Mutating a minibinder against an archaeal AbrB/MazE/SpoVT protein

The target is an AbrB/MazE/SpoVT family DNA-binding domain-containing protein from Nitrososphaerota. Its site includes a strand running from M43 to E48, the stretch from R54 to R62, and the helical residues Q17 and Y18.

Target sequence: MPKAVSVTKKIGKTFKQYGRVTIPQKMLKHSKRREVTVVLEDMRYVFEADKYGRIYLPPEIRQRVEDMQVIEVATSDGNVLVKFKRF

The starting binder, a 93-residue minibinder: DDLFLNFKGKRYRLKSEVSKELADYLRYLLTTNKVMLQEAGPNTIMAFVKVTEKQYEKAKKLLEKDGDPDGVEVNRIRHNGKTYYYVILEFVQ

Predicted starting complex, target first:
Amino acid sequence: MPKAVSVTKKIGKTFKQYGRVTIPQKMLKHSKRREVTVVLEDMRYVFEADKYGRIYLPPEIRQRVEDMQVIEVATSDGNVLVKFKRF
Amino acid sequence: DDLFLNFKGKRYRLKSEVSKELADYLRYLLTTNKVMLQEAGPNTIMAFVKVTEKQYEKAKKLLEKDGDPDGVEVNRIRHNGKTYYYVILEFVQ
């Protein structure tokens, strides 16, 4: 089992402008098909990261996290999870 | 070839020049599909074009043929057993 890795960052200008979350490549190389799961309360959206490790939330999805403050990116059992938190 | 978007009285150009074939197809997608615009700053507009699977696959092929130009991306999202496809365009002034 690869080691669990987690990074947390404050939601900033780049996300607000582009809807972009950049996933560290080292986290993605162990993920199946470069998939990233965005978990929003009871909803799950599975994105495919581009060759630079970026995913883009369309406006429809971004609206659901508009009032959040923090992005947490973590690996678990070969999956990459992205969570949005108020704190 | 250049691709242009007019927004709030300003003219924006696709960030990268692309082949005529890709430009023509992107223009077709922009006129045929639902487009959601996002202001990403005073000089940048992001366009999220909601496309079909067939359109996604063709766009992906044309992008590869053009060498994956900056500012044009394809996006695939799975949710509740359904898959949604987008073409994402970065237009700059």
């Amino acid at each position: 089992m690869p080691k669990a890795v987690s990074v947390t960052k404050k939601i900033g200008k780049t996300f607000k402008q582009y809807g972009r979350v950049t996933i560290p490549q080292k986290m993605l190389k162990h993920s199946k098909r470069r998939e990233v799961t965005v978990v929003l309360e009871d909803m799950r959206y599975v994105f495919e990261a581009d060759k630079y490790g970026r995913i883009y939330l369309p406006p429809e999805i971004r609206q659901r996290v508009e009032d959040m403050q923090v992005i947490e990116v973590a690996t678990s059992d070969g999956n990459v999870l992205v969570k949005f938190k108020r704190f | 070839d250049d691709l242009f978007l007019n927004f709030k009285g300003k003219r924006y150009r696709l960030k990268s020049e692309v082949s005529k074939e890709l430009a023509d197809y992107l223009r077709y997608l922009l006129t045929t599909n639902k487009v959601m615009l996002q202001e990403a700053g005073p000089n940048t507009i992001m366009a999220f074009v909601k496309v079909t699977e067939k359109q996604y696959e063709k766009a992906k092929k044309l992008l590869e043929k053009d060498g994956d130009p900056d500012g044009v991306e394809v996006n695939r999202i799975r949710h509740n057993g359904k898959t949604y496809y987008y073409v994402i365009l970065e237009f700059v002034q």

All structures and binding effects here come from computation, not measurement. Each round mutates the working design, the best one so far, and is compared with it. Mutations are always in the binder.

Q: T32, in the binder's first helix, has no lasting contact with the target. What does T32K do?

A: Predicted binding is about the same. The lysine finds no steady partner either, and the starting binder remains the working design.

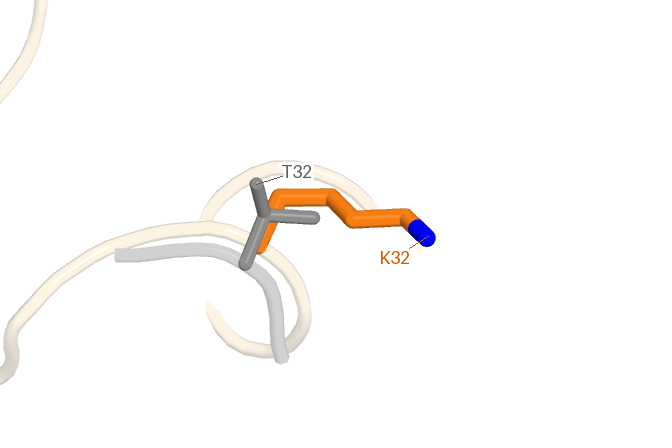
T32K has no target residue near enough to draw; in these close-ups the old side chain is gray, the new one orange and target residues blue. Throughout, dashed lines are the polar contacts of just the one model drawn; the discussion ignores those that don't recur across predictions.

Q: Binder A40 rests against target Q17 and Y18, and its backbone hydrogen-bonds to Q17. How does A40S fare?

A: It leaves predicted binding essentially unchanged and is not kept. Serine touches the same residues, and both it and binder Q38 hydrogen-bond to the Q17 backbone. Another small side chain apparently fits without offering an advantage.

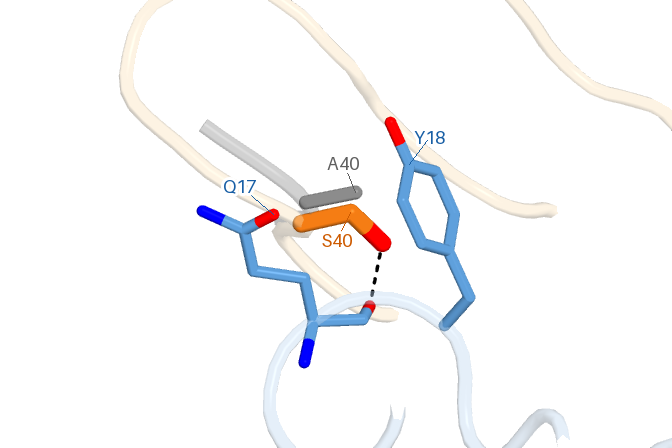
A40S with target Q17 and Y18.

Q: Binder R78 forms a salt bridge with target E35, lies against V46 and pairs with its backbone. What follows from R78I?

A: The mutation is predicted to impair binding and is dropped. The backbone pairing survives, but the salt bridge and V46 packing go, as does binder A40's contact with target Y18. Isoleucine suits a strand, yet probably cannot replace arginine's reach and charge.

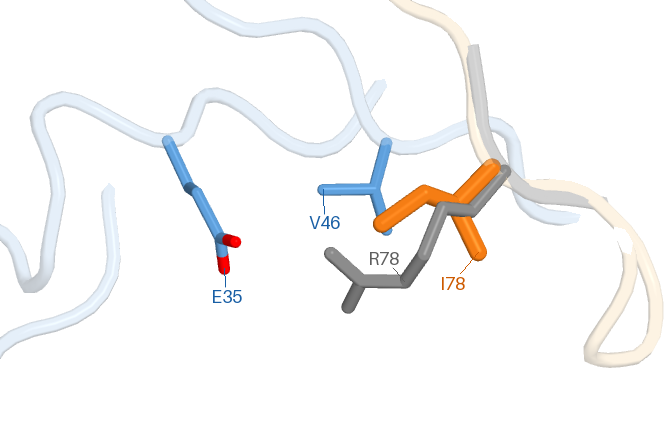
R78I with target E35 and V46.

Q: Binder N6 makes no steady target contact, while Q38 touches and hydrogen-bonds to target R62. What about N6R with Q38S?

A: The pair has little predicted effect and is set aside. R6 gains no partner, and S38 keeps a hydrogen bond to R62 without the packing, which suggests that packing is dispensable.

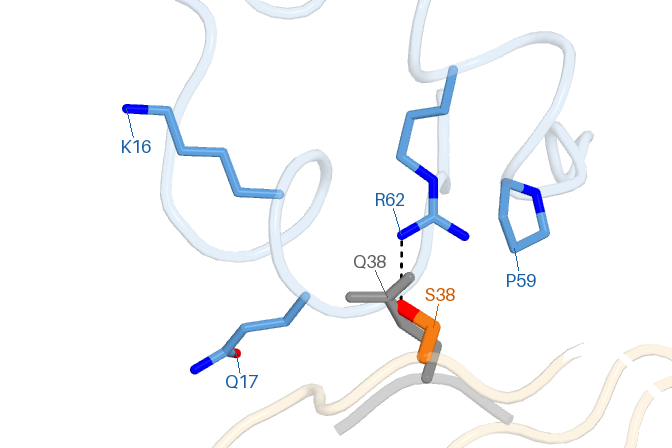
Q38S with target K16, Q17, P59 and R62.

Q: Binder E73 makes a salt bridge with target R54 and sits near the negative D50. What happens with E73H?

A: This is predicted to improve binding, and it joins the working design. Histidine lies against target Y56 and hydrogen-bonds to it. Gaining that contact while removing the repulsion from D50 seems to outweigh the lost salt bridge.

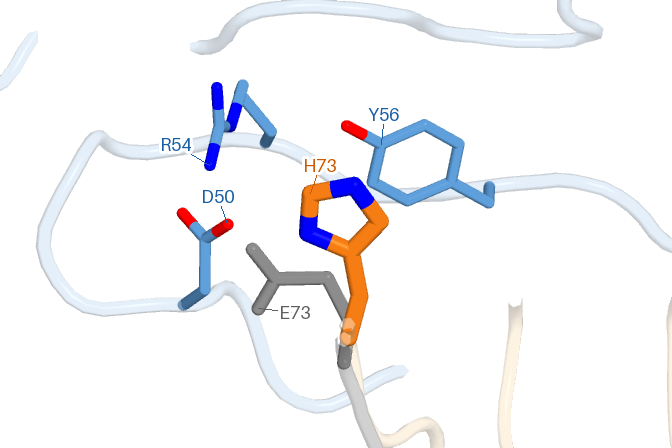
E73H with target D50, R54 and Y56.

Q: Binder F48 covers target L57, P58 and P59, and R78 engages E35 and V46. How does F48R combine with R78I?

A: Together they are predicted to destabilize the complex severely, and both are discarded. The binder can no longer be placed with confidence, so its contacts cannot be read. R78I was already costly alone, and putting a charge on a nonpolar patch plausibly adds to the damage.

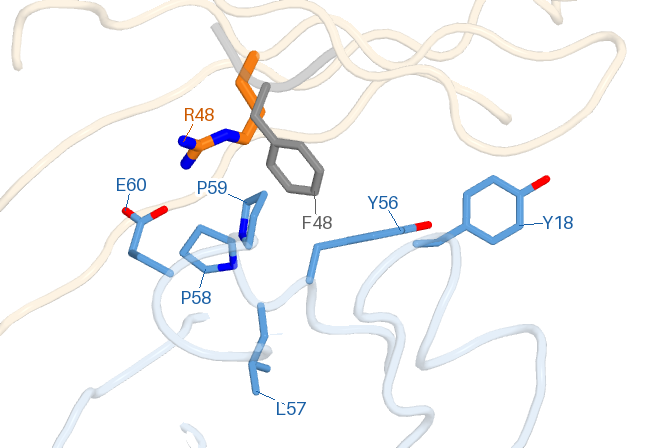
F48R with target Y18, Y56, L57, P58, P59 and E60.

Q: Binder E90, in a strand, only grazes target Y18, R20 and Y56. What does E90P bring?

A: It is predicted to impair binding and is not retained. Proline makes no steady target contact. Elsewhere, binder D70 gains a salt bridge with target R54, while binder R76 comes near the like-charged target R33. Lacking a backbone NH, proline may distort the strand.

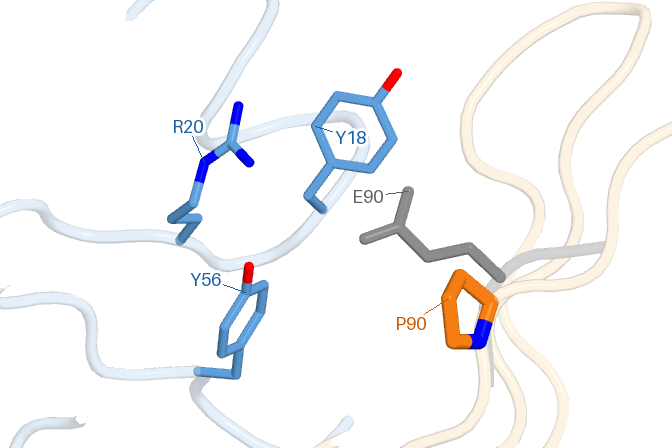
E90P with target Y18, R20 and Y56.

Q: Binder A40 meets target Q17 and Y18, and M46 meets Y18 and Y56. What is the effect of A40Q with M46L?

A: The pair is predicted to impair binding greatly, so the working design stands. Q40 still engages Q17 and adds a hydrogen bond to target R62, but loses Y18, while L46 keeps only Y18. Poorer packing on the tyrosines may be responsible, though this round cannot separate the mutations.

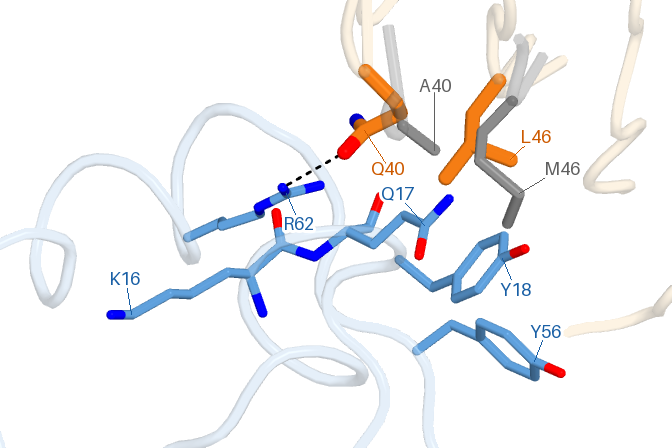
A40Q and M46L with target K16, Q17, Y18, Y56 and R62.

Q: Binder H73 leans on target Y56 and hydrogen-bonds to it. How does H73R compare?

A: Arginine is predicted to destabilize the complex, and histidine stays. R73 touches Y56 and forms a salt bridge with target D50, but loses the hydrogen bond and approaches the positive R54. With both D50 and R54 nearby, either charge seems to meet some repulsion.

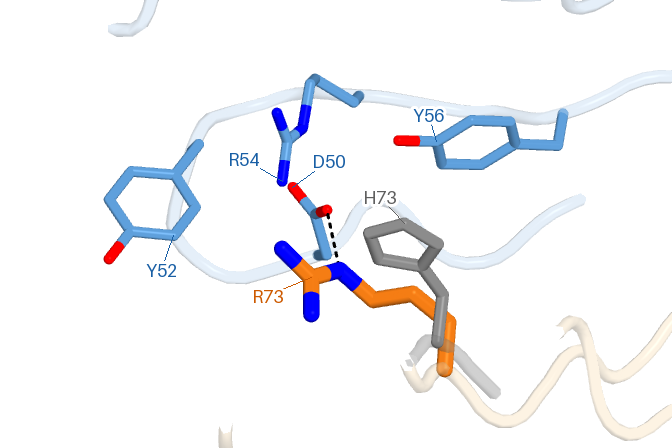
H73R with target D50, Y52, R54 and Y56.

Q: And what if H73S replaces that same ring and its hydrogen bond to target Y56?

A: This is predicted to impair binding and is also dropped. Serine scarcely reaches target D50, R54 or Y56, although binder K60 gains a salt bridge with target E48. Being uncharged is apparently insufficient without the size to engage Y56.

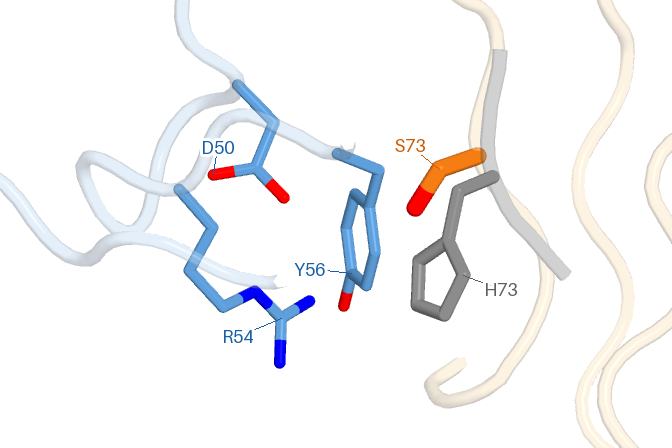
H73S with target D50, R54 and Y56.

Q: Binder A40 sits against target Q17 and Y18, while Y86 touches P58 and hydrogen-bonds to E60. What comes of A40P with Y86K?

A: The combination is predicted to destabilize the complex and is not adopted. P40 preserves alanine's contacts, and K86 touches P58 and forms a salt bridge with E60. Binder Y56 and K60 gain polar links to target E48, binder Q38 trades packing on target R62 for a hydrogen bond, and binder F48 loses target L57. These mixed shifts do not clearly explain the result or single out either mutation.

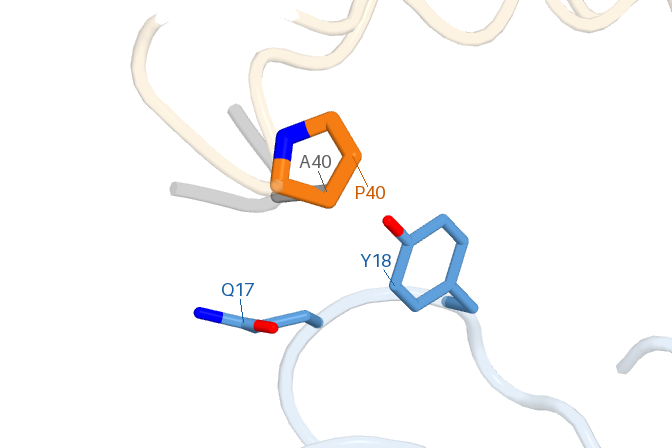
A40P with target Q17 and Y18.

Q: Binder R76 holds target E48 through both backbone pairing and a salt bridge. What does R76M do?

A: It is predicted to impair binding, so arginine remains. Methionine only brushes target V46, F47 and E48, and both links disappear. The charge pair may help hold the two backbones together.

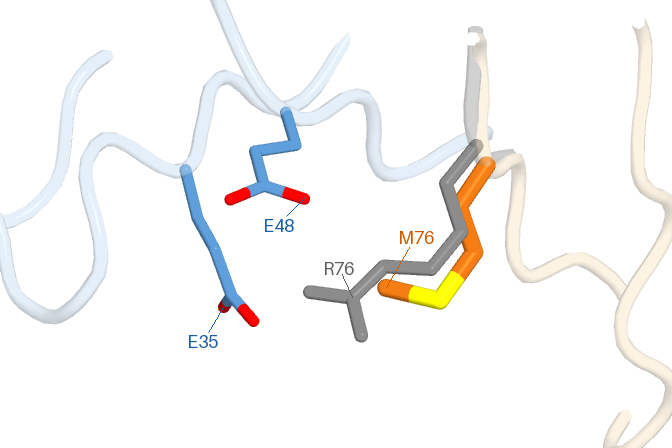
R76M with target E35 and E48.

Q: Binder M46 contacts target Y18 and Y56. How does M46L fare alone?

A: The predicted complex is about as stable as before, and methionine stays. Leucine keeps Y18 and loses Y56, while binder Q38 gains a hydrogen bond to target R62. The large penalty of A40Q with M46L therefore probably comes from the longer glutamine, alone or in combination.

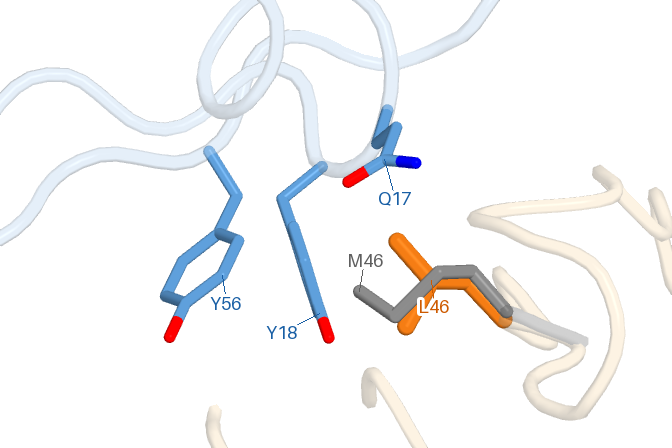
M46L with target Q17, Y18 and Y56.

Q: Binder L22, in the first helix, has no steady target contact, and H79 lies on target M43 and Y45 while hydrogen-bonding to the R44 backbone. What about L22F with H79F?

A: The pair is predicted to stabilize the complex, and both enter the working design. F22 stays off the interface, F79 keeps the packing without the hydrogen bond, and binder Q38 hydrogen-bonds to target R62. A nonpolar ring may suit M43 and Y45 better, but F22 could contribute through the binder's fold.

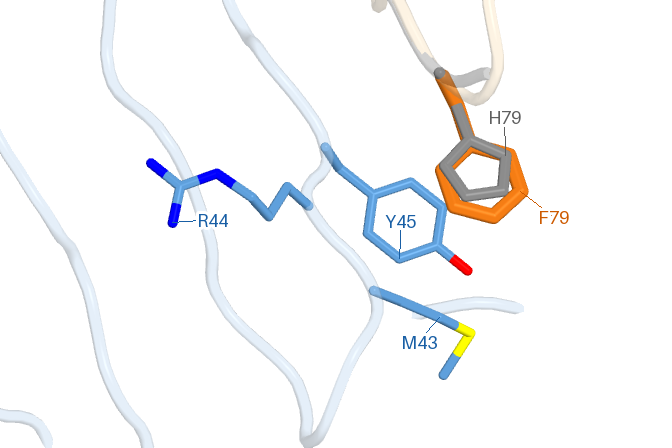
H79F with target M43, R44 and Y45.

Q: Binder G41 just skims target Q17, and H73 still engages Y56. What happens when G41S accompanies H73R?

A: They are predicted to impair binding, and neither is kept. S41 also hardly touches Q17. R73 again pairs with target D50 but sits near R54 and lacks the Y56 hydrogen bond. Its earlier result alone makes it the likelier cause.

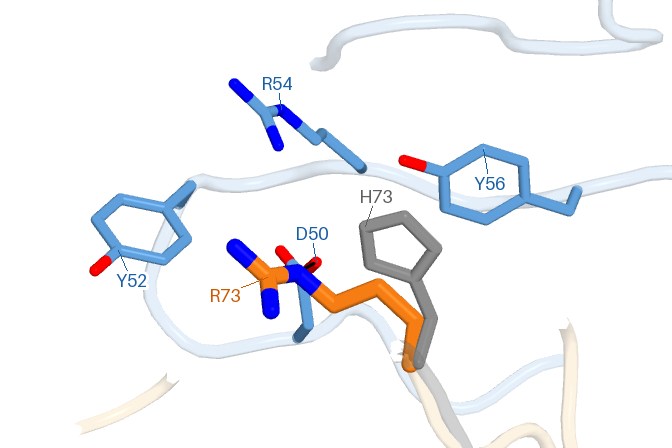
H73R with target D50, Y52, R54 and Y56.

Q: Binder N75 hydrogen-bonds to the backbone of target Y56. What does N75Q change?

A: It is predicted to improve binding substantially and is carried forward. Glutamine keeps that bond, adds one to the backbone of target E48 and rests against F47. The extra methylene probably lets its amide bridge the two target strands.

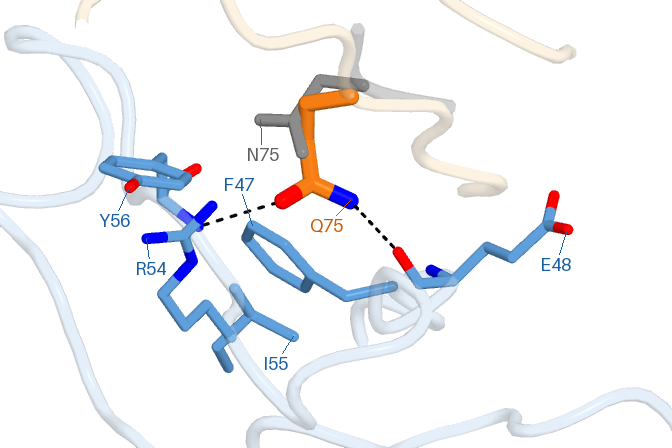
N75Q with target F47, E48, R54, I55 and Y56.

The best design overall carries L22F, E73H, N75Q and H79F. Its interface is modelled with confidence, and it is predicted to bind far better than the starting binder.

Final sequence: DDLFLNFKGKRYRLKSEVSKEFADYLRYLLTTNKVMLQEAGPNTIMAFVKVTEKQYEKAKKLLEKDGDPDGVHVQRIRFNGKTYYYVILEFVQ

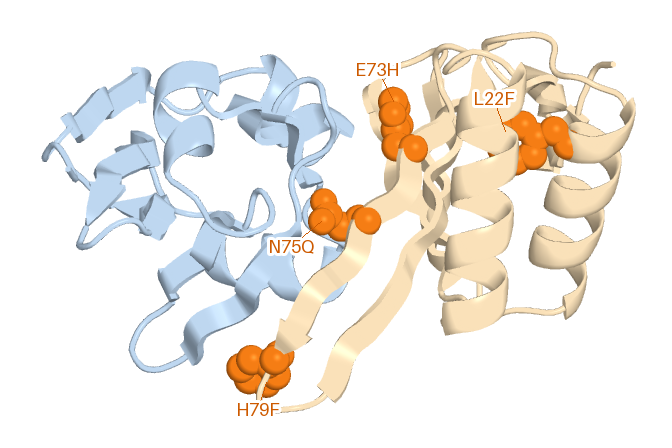
The whole final complex, with the target pale blue, the binder pale orange and side chains that differ from the start as orange spheres.

The predictions favor an interface built around binder positions 73 to 79. Position 73 prefers histidine, which engages target Y56, over glutamate, arginine or the short serine. Position 75 prefers glutamine, long enough to reach the backbones of target E48 and Y56. Arginines at 76 and 78 combine backbone pairing with salt bridges to target E48 and E35, and the nonpolar replacements tried there are unfavorable. Between them, the untested I77 covers target Y45, F47 and P58. Phenylalanine at 79 fits against target M43 and Y45, though its predicted benefit is known only alongside F22.

Elsewhere, the predictions favor keeping binder F48 over target L57 to P59, Y86 beside target P58 and E60, and a small residue at 40 against target Q17 and Y18, although the evidence against replacing them comes from paired mutations. Methionine and leucine both serve at 46. The predictions argue against proline at 90, and against assuming that a new salt bridge will pay for lost packing or hydrogen bonds.